The target is the flagellar transcriptional regulator FlhD from Burkholderia mallei.

Target sequence: MSATSEMLAEINEVNLSYLLLAQRLLREDKAMGMFRMGISEELADVLVNLTLAQTVKLAASNQMLCRFRFDDHALLSSLADKGRSSAVSHAHSAILMAGQPVESLR

Starting minibinder sequence: MSARQRRFRRHIKLFLLAIPNYFPGANLDMIQDMLDDLDDPSISEREILRRFREFAEEFEKDNPGVGDFVDDFMDDLFS

Computed backbone of the complex, before any changes:
């Protein structure tokens, strides 16, 4: 089996796990599920109502369905570069992570 | 194994992994047996399809309604 085919299989299974987890969280507590998944009510309603076949079809994408909750490269670089002591940057990162609305992130 | 055969097995695997979320009382041993077959490259695509159809028939006996999901899935798979 080629490495590319193996990576596609891994992407599909992550997508499936993401979708199934979202459905379980939303069915248990819709508001908390939306908060934990970082999704709108409109999307939550779509996800919770997907049939098994629709869920499999969506999971079988060549692309990841989930995205980073935030895409501020300075934030991610700051977390990775902790050996260079960027205390101000860490404070900004913590503030951004605590205050960012999930739907405004890419 | 061909790219089509790999795609075919991936989709069946996703279907099997999703079943417990839609049928919580599902027989996990039956699902695992089918998953093991999918990981065996020596089993032909024709034989995998035959075993999957047998799985679906037996699974529906204890899980009414699964047949509709299998039909939808098979239509999408061969479209």
């Amino acid at each position: 089996m080629s490495a590319t085919s193996e990576m596609l299989a891994e992407i599909n299974e992550v997508n499936l796990s993401y979708l199934l987890l979202a459905q379980r969280l939303l069915r248990e507590d819709k508001a908390m599920g939306m908060f934990r998944m970082g999704i709108s009510e409109e999307l939550a309603d779509v996800l919770v109502n997907l049939t098994l076949a629709q869920t499999v079809k969506l999971a079988a994408s060549n692309q990841m369905l989930c995205r980073f909750r935030f895409d501020d490269h300075a934030l991610l670089s700051s977390l990775a570069d902790k050996g260079r002591s960027s205390a101000v940057s860490h404070a900004h990162s913590a503030i951004l992570m605590a205050g960012q609305p999930v739907e405004s992130l890419r | 194994m061909s790219a089509r055969q790999r795609r075919f097995r991936r989709h069946i695997k996703l279907f099997l992994l999703a079943i417990p979320n839609y049928f919580p009382g599902a027989n996990l041993d039956m699902i695992q047996d089918m998953l093991d077959d999918l990981d065996d490259p020596s089993i032909s695509e024709r034989e995998i399809l035959r075993r999957f159809r047998e799985f679906a028939e037996e699974f529906e006996k204890d899980n009414p309604g699964v047949g509709d999901f299998v039909d939808d899935f098979m239509d999408d798979l061969f479209s």

All structures and binding outcomes here are computed predictions, not measurements.

## Mutant 1: L14Y and Y22V

Against FlhD, L14Y with Y22V makes for a far worse predicted binder than the starting design. In the binder's first helix, L14 nestles among target N12, E13, L16, V56 and A60, while Y22 hydrogen-bonds to target Q23, T55 and the backbone of L50 and T51. Tyrosine may crowd the first site, and a valine side chain cannot make those bonds, but the mutant has no reliable pose to inspect. The starting design remains the template, the best design so far and the basis for the next mutant.

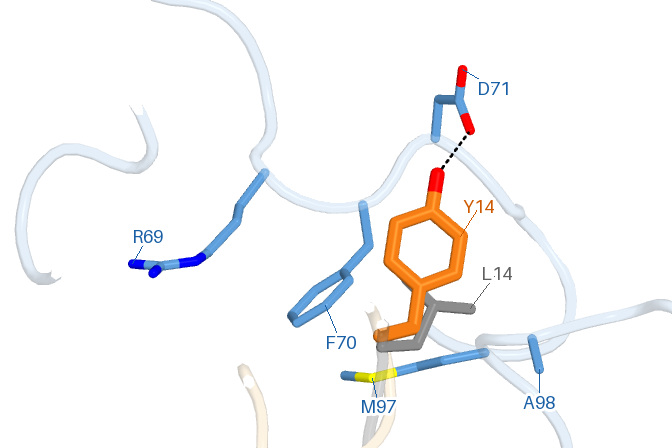
L14Y near target R69, F70, D71, M97 and A98, with the old binder overlaid on the new pose (old side chain gray, new one orange, target residues blue). These views use one predicted model apiece and draw its polar contacts as dashes; the text follows the consensus of the predictions, so the two can differ.

## Mutant 2: K13R and N21V

For the binder carrying K13R and N21V, predicted association is strongly disfavored relative to the template. Binder K13 forms a salt bridge with target E13, and binder N21 a hydrogen bond with target Q23. Arginine keeps the charge, whereas valine gives up the polar group. That loss could matter, although the mutant's placement is too uncertain to tell.

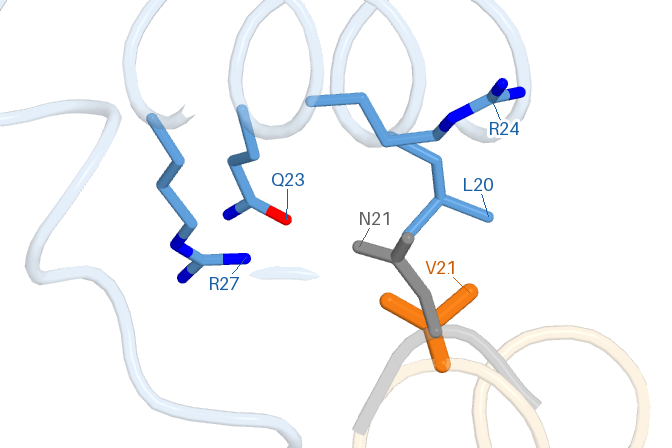
N21V beside target L20, Q23, R24 and R27.

## Mutant 3: A18L and D72V

The mutant with A18L and D72V is expected to associate far less readily than the template. The binder's small A18 fits against target L16 and L52, where leucine may simply lack room. D72, in the binder's fourth helix, only grazes target A53. No dependable pose emerges, so crowding remains an inference.

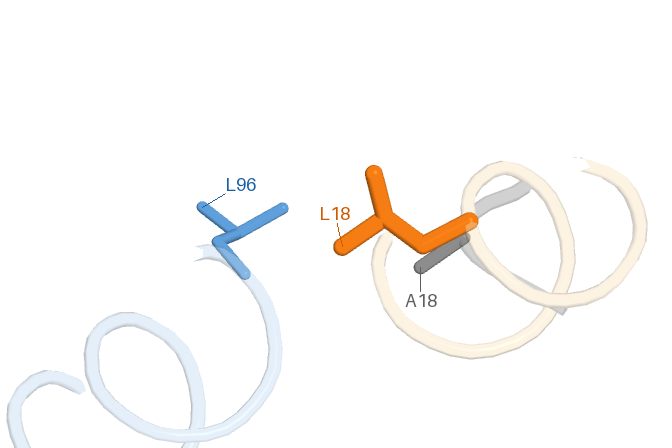
A18L near target L96, with the old binder overlaid on the new pose.

## Mutant 4: L14K, I19V and N21Q

Predicted affinity after L14K, I19V and N21Q is sharply reduced, and the binding geometry is uncertain. Lysine brings a charge to the site that binder L14 occupies beside target L16 and V56, which is plausibly costly. The other substitutions are chemically milder, trimming a side chain near target L52 and lengthening the partner of target Q23, but they may contribute.

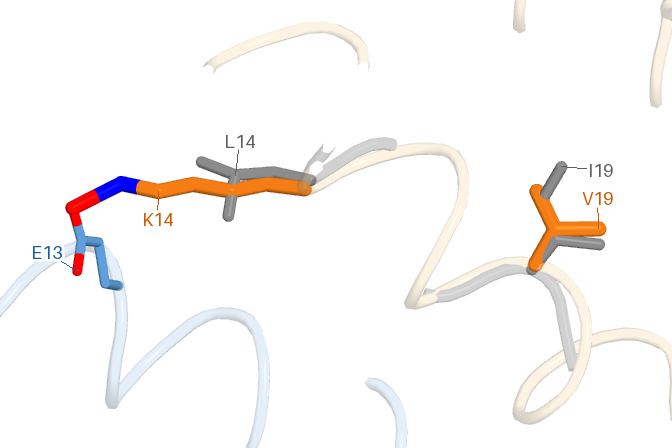
L14K and I19V with target E13, the old binder superposed on the new pose.

## Mutant 5: L17K, N21H and Y22F

The verdict on L17K, N21H and Y22F is improved predicted binding, and this mutant becomes the template. Binder L17 lies against target E13 and L16; lysine instead offers E13 a complementary charge, taking over the salt bridge from binder K13. Binder H21 keeps the hydrogen bond to target Q23 and the packing on L20, and also reaches R24.

Binder F22 loses tyrosine's hydrogen bonds, yet its ring rests against target Q23, T51, L52 and T55. The hydroxyl therefore looks dispensable here, though no single substitution can claim the gain.

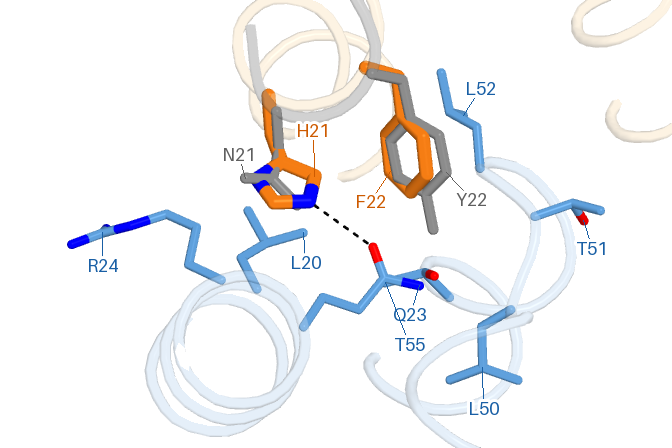
Y22F and N21H among target L20, Q23, R24, L50, T51, L52 and T55.

## Mutant 6: A18V, F69Y and D76I

Together, A18V, F69Y and D76I greatly destabilize the modelled complex, leaving no trustworthy pose. Binder A18 and F69 both touch target L52, so a branched side chain and an added hydroxyl may each disturb that nonpolar patch. Isoleucine at binder position 76 also removes a negative charge near target K57.

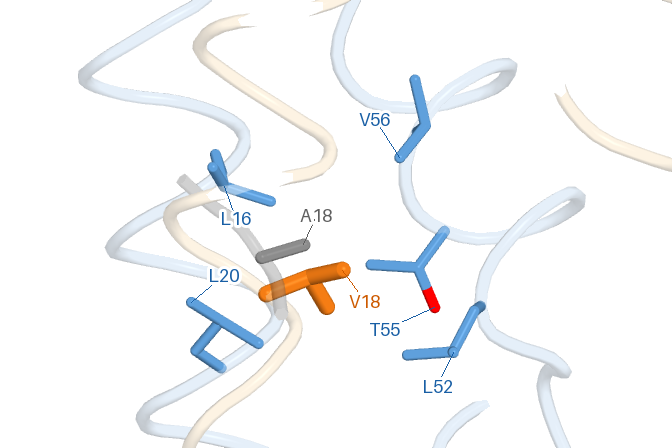
A18V with target L16, L20, L52, T55 and V56.

## Mutant 7: H21Y, F22I and F69I

Combining H21Y, F22I and F69I makes for a worse predicted binder. Binder Y21 hydrogen-bonds to target S17 but gives up histidine's contacts with Q23 and R24. Binder I22 retains only target L52 from the ring's broad footprint, and binder I69 scarcely reaches that leucine. Thinner packing probably contributes to the decline.

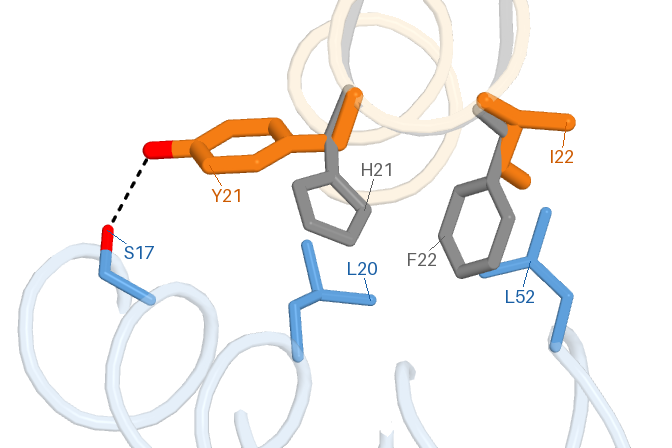
F22I and H21Y near target S17, L20 and L52, with the old binder overlaid on the new pose.

## Mutant 8: R10T, H11M and F22I

With R10T, H11M and F22I, computed association is disfavored relative to the template. Binder R10 lies along target L8 and A9 and hydrogen-bonds to N12, all of which the shorter threonine forfeits. Binder M11 meets target V56 and K57 instead of A60. Binder I22 again holds only target L52, while neighboring H21 loses its bond to target Q23. New contacts elsewhere apparently do not compensate.

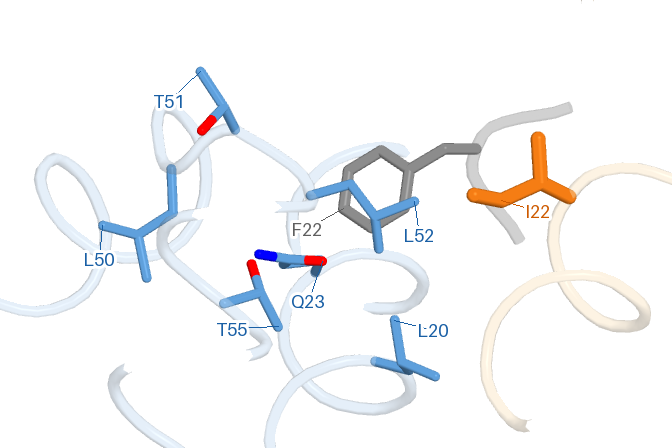
F22I beside target L20, Q23, L50, T51, L52 and T55.

## Mutant 9: L14H, A18W and F22M

The binder with L14H, A18W and F22M is predicted to associate much less readily than the template. Its first helix now has a more polar residue where leucine met target L16, A59 and A60, a bulky ring where alanine met target L52, and a flexible chain in place of phenylalanine. Any of these could hurt, and the pose is too doubtful to separate them.

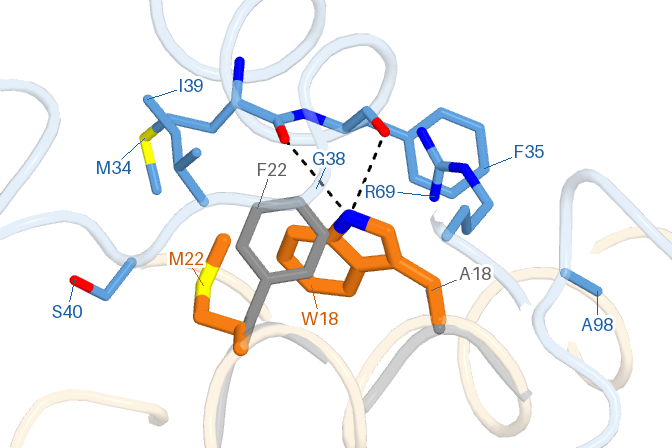
F22M and A18W with target M34, F35, G38, I39, S40, R69 and A98, the old binder superposed on the new pose.

## Mutant 10: F15Q and A18V

Modelled affinity after F15Q and A18V falls steeply, with no convincing placement on the target. Binder F15 covers target L52 and V56, a greasy surface that glutamine should suit poorly. Enlarging binder A18 once more accompanies a large loss, though again alongside another change.

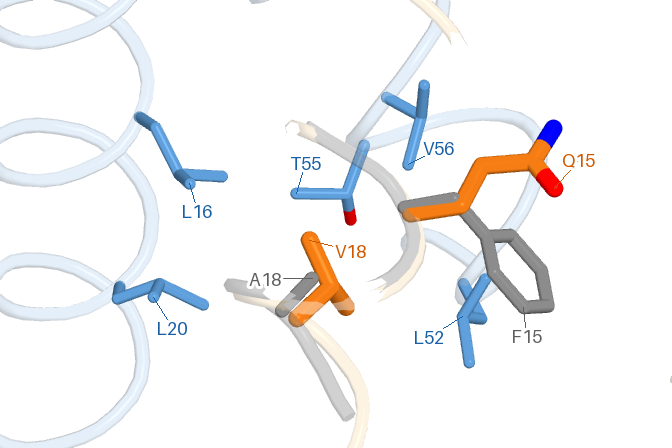
A18V and F15Q with target L16, L20, L52, T55 and V56.

## Mutant 11: K13R, I19V and N27D

The verdict on K13R, I19V and N27D is essentially unchanged predicted binding, so the template stays. Before and after, binder positions 13 and 19 only brush target E13 and L52, respectively, and loop position 27 makes no lasting contact. Elsewhere, binder D76 gains a salt bridge to target K57 while binder R10 loses its bond to target N12.

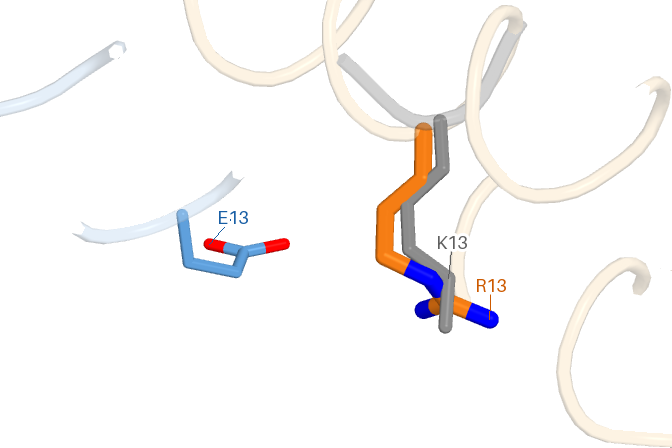
K13R beside target E13.

## Mutant 12: K13R, F69A and D76N

The combination of K13R, F69A and D76N greatly stabilizes the predicted complex, and all three substitutions enter the template. Binder A69 still touches target L52, binder N76 settles against target K57, and binder R13 stays marginal. Binder R10 loses its hydrogen bond to target N12.

These contacts do not explain so large a gain. Removing a bulky ring might let the fourth helix sit more comfortably, but F69A is not tested alone.

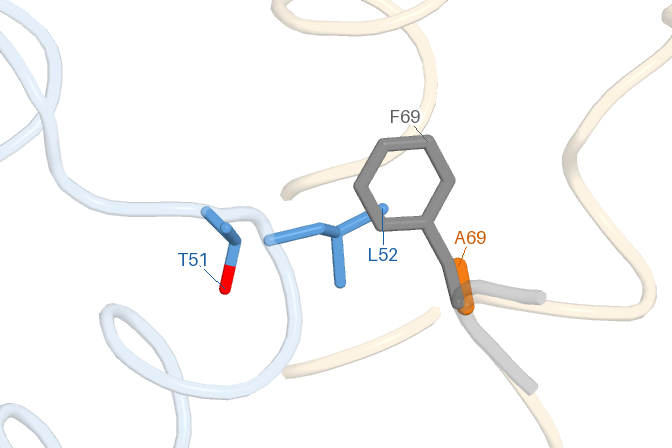
F69A beside target T51 and L52.

## Mutant 13: H11F and A18F

Introducing H11F and A18F makes for a far worse predicted binder, with no well-defined pose. In the template, binder H11 rests on target A60 and binder A18 on target L52. Leucine, valine, tryptophan and now phenylalanine at position 18 all accompany severe losses, suggesting that the helix lies too close to the target there for extra bulk.

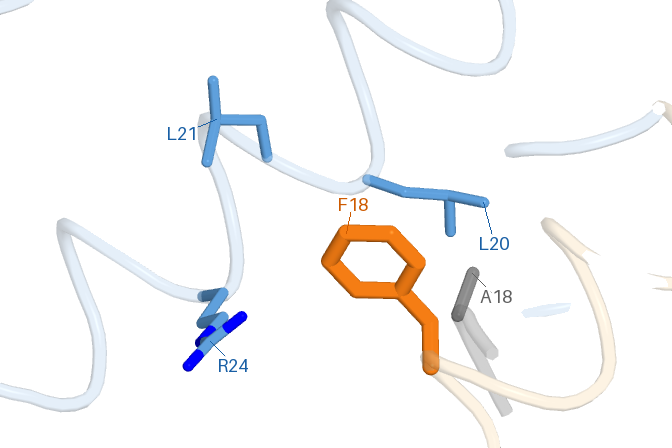
A18F near target L20, L21 and R24, with the old binder overlaid on the new pose.

## Mutant 14: F23Y and N76D

For the binder carrying F23Y and N76D, predicted association is slightly favored over the template, and both are kept. Binder Y23, in a loop, touches target L52 just as phenylalanine does. Restoring binder D76 adds a salt bridge to its packing on target K57, and binder R6 and R10 regain hydrogen bonds to target S5 and N12. These polar contacts may outweigh the lost contact between binder L14 and target V56.

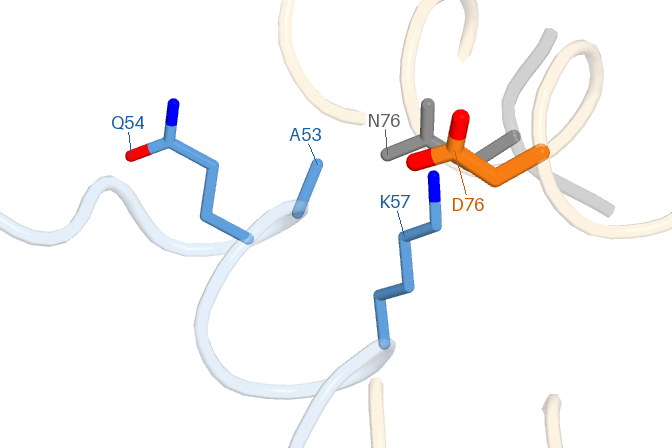
N76D beside target A53, Q54 and K57.

## Mutant 15: A69D and D72E

The mutant with A69D and D72E is expected to associate a little more readily, and it becomes the template. Binder A69 by now only skims target L52 and A53, whereas aspartate packs against L52 and hydrogen-bonds to the A53 backbone. The longer binder E72 also reaches target A53. Both fit a snugger fourth helix, although binder A18 loses contact with target L52.

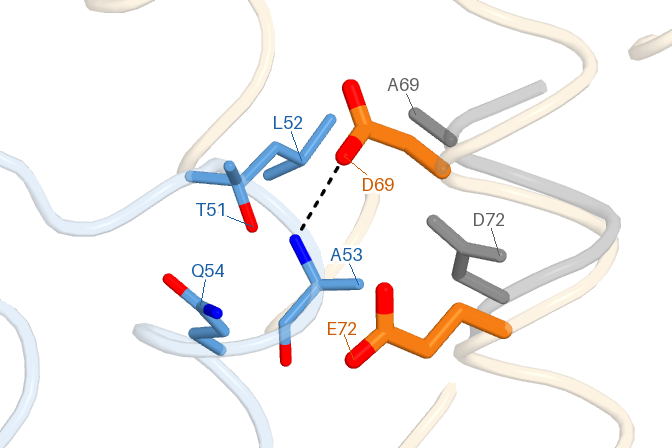
A69D and D72E beside target T51, L52, A53 and Q54.

## Mutant 16: F22V and D69Y

Computed affinity after F22V and D69Y is greatly reduced, and neither is kept. Binder F22 spans target L20, Q23, T51, L52 and T55, while valine reaches only L52. Binder Y69 loses the backbone bond to target A53, and binder R10 shifts from target L8, A9 and N12 toward A60 and N62. Both helices seem to lose an anchor.

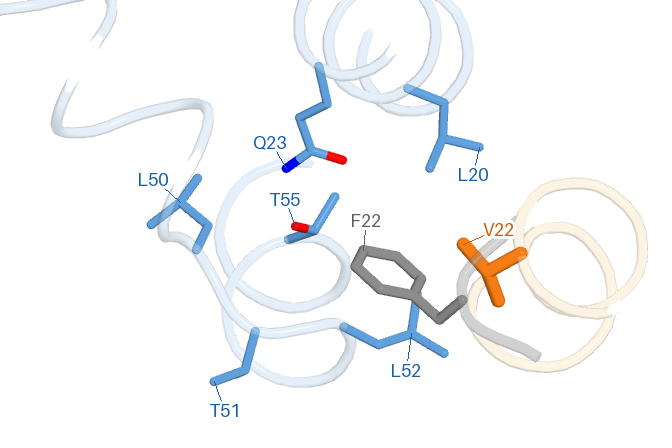
F22V beside target L20, Q23, L50, T51, L52 and T55.

## The final design

Mutant 15 is the best overall, with far better predicted binding than the start. It carries K13R, L17K, N21H, Y22F, F23Y, F69D and D72E, and its interface is modelled with confidence.

Final sequence: MSARQRRFRRHIRLFLKAIPHFYPGANLDMIQDMLDDLDDPSISEREILRRFREFAEEFEKDNPGVGDDVDEFMDDLFS

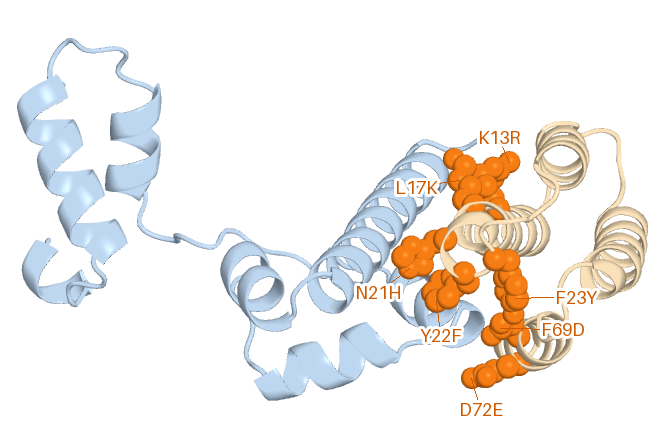
The final complex, with the target pale blue, the binder pale orange and side chains that differ from the start as orange spheres.

## What FlhD wants from a binder

The predictions favor a nonpolar core on the binder's first helix: leucine at 14 against target L16, A59 and A60, phenylalanine at 15 over target L52 and V56, a small alanine at 18, and an aromatic ring at 22 reaching from target L20 to T55. Binder Y23 and F73 add cover on target L52 and V56.

Around that core, they favor matched polar partners: binder R10 with target N12, binder K17 with target E13, binder H21 with target Q23, and binder D76 with target K57. On the fourth helix, the best designs have a compact residue at 69, with aspartate bonding to the backbone of target A53 and binder E72 packing alongside.

The predictions argue against enlarging binder position 18, putting polar or charged side chains at 14 or 15, replacing the ring at 22 with a nonaromatic chain, and placing tyrosine at 69. Because every mutant combines substitutions, these preferences are inferences, best supported where the pattern recurs, at positions 18 and 22.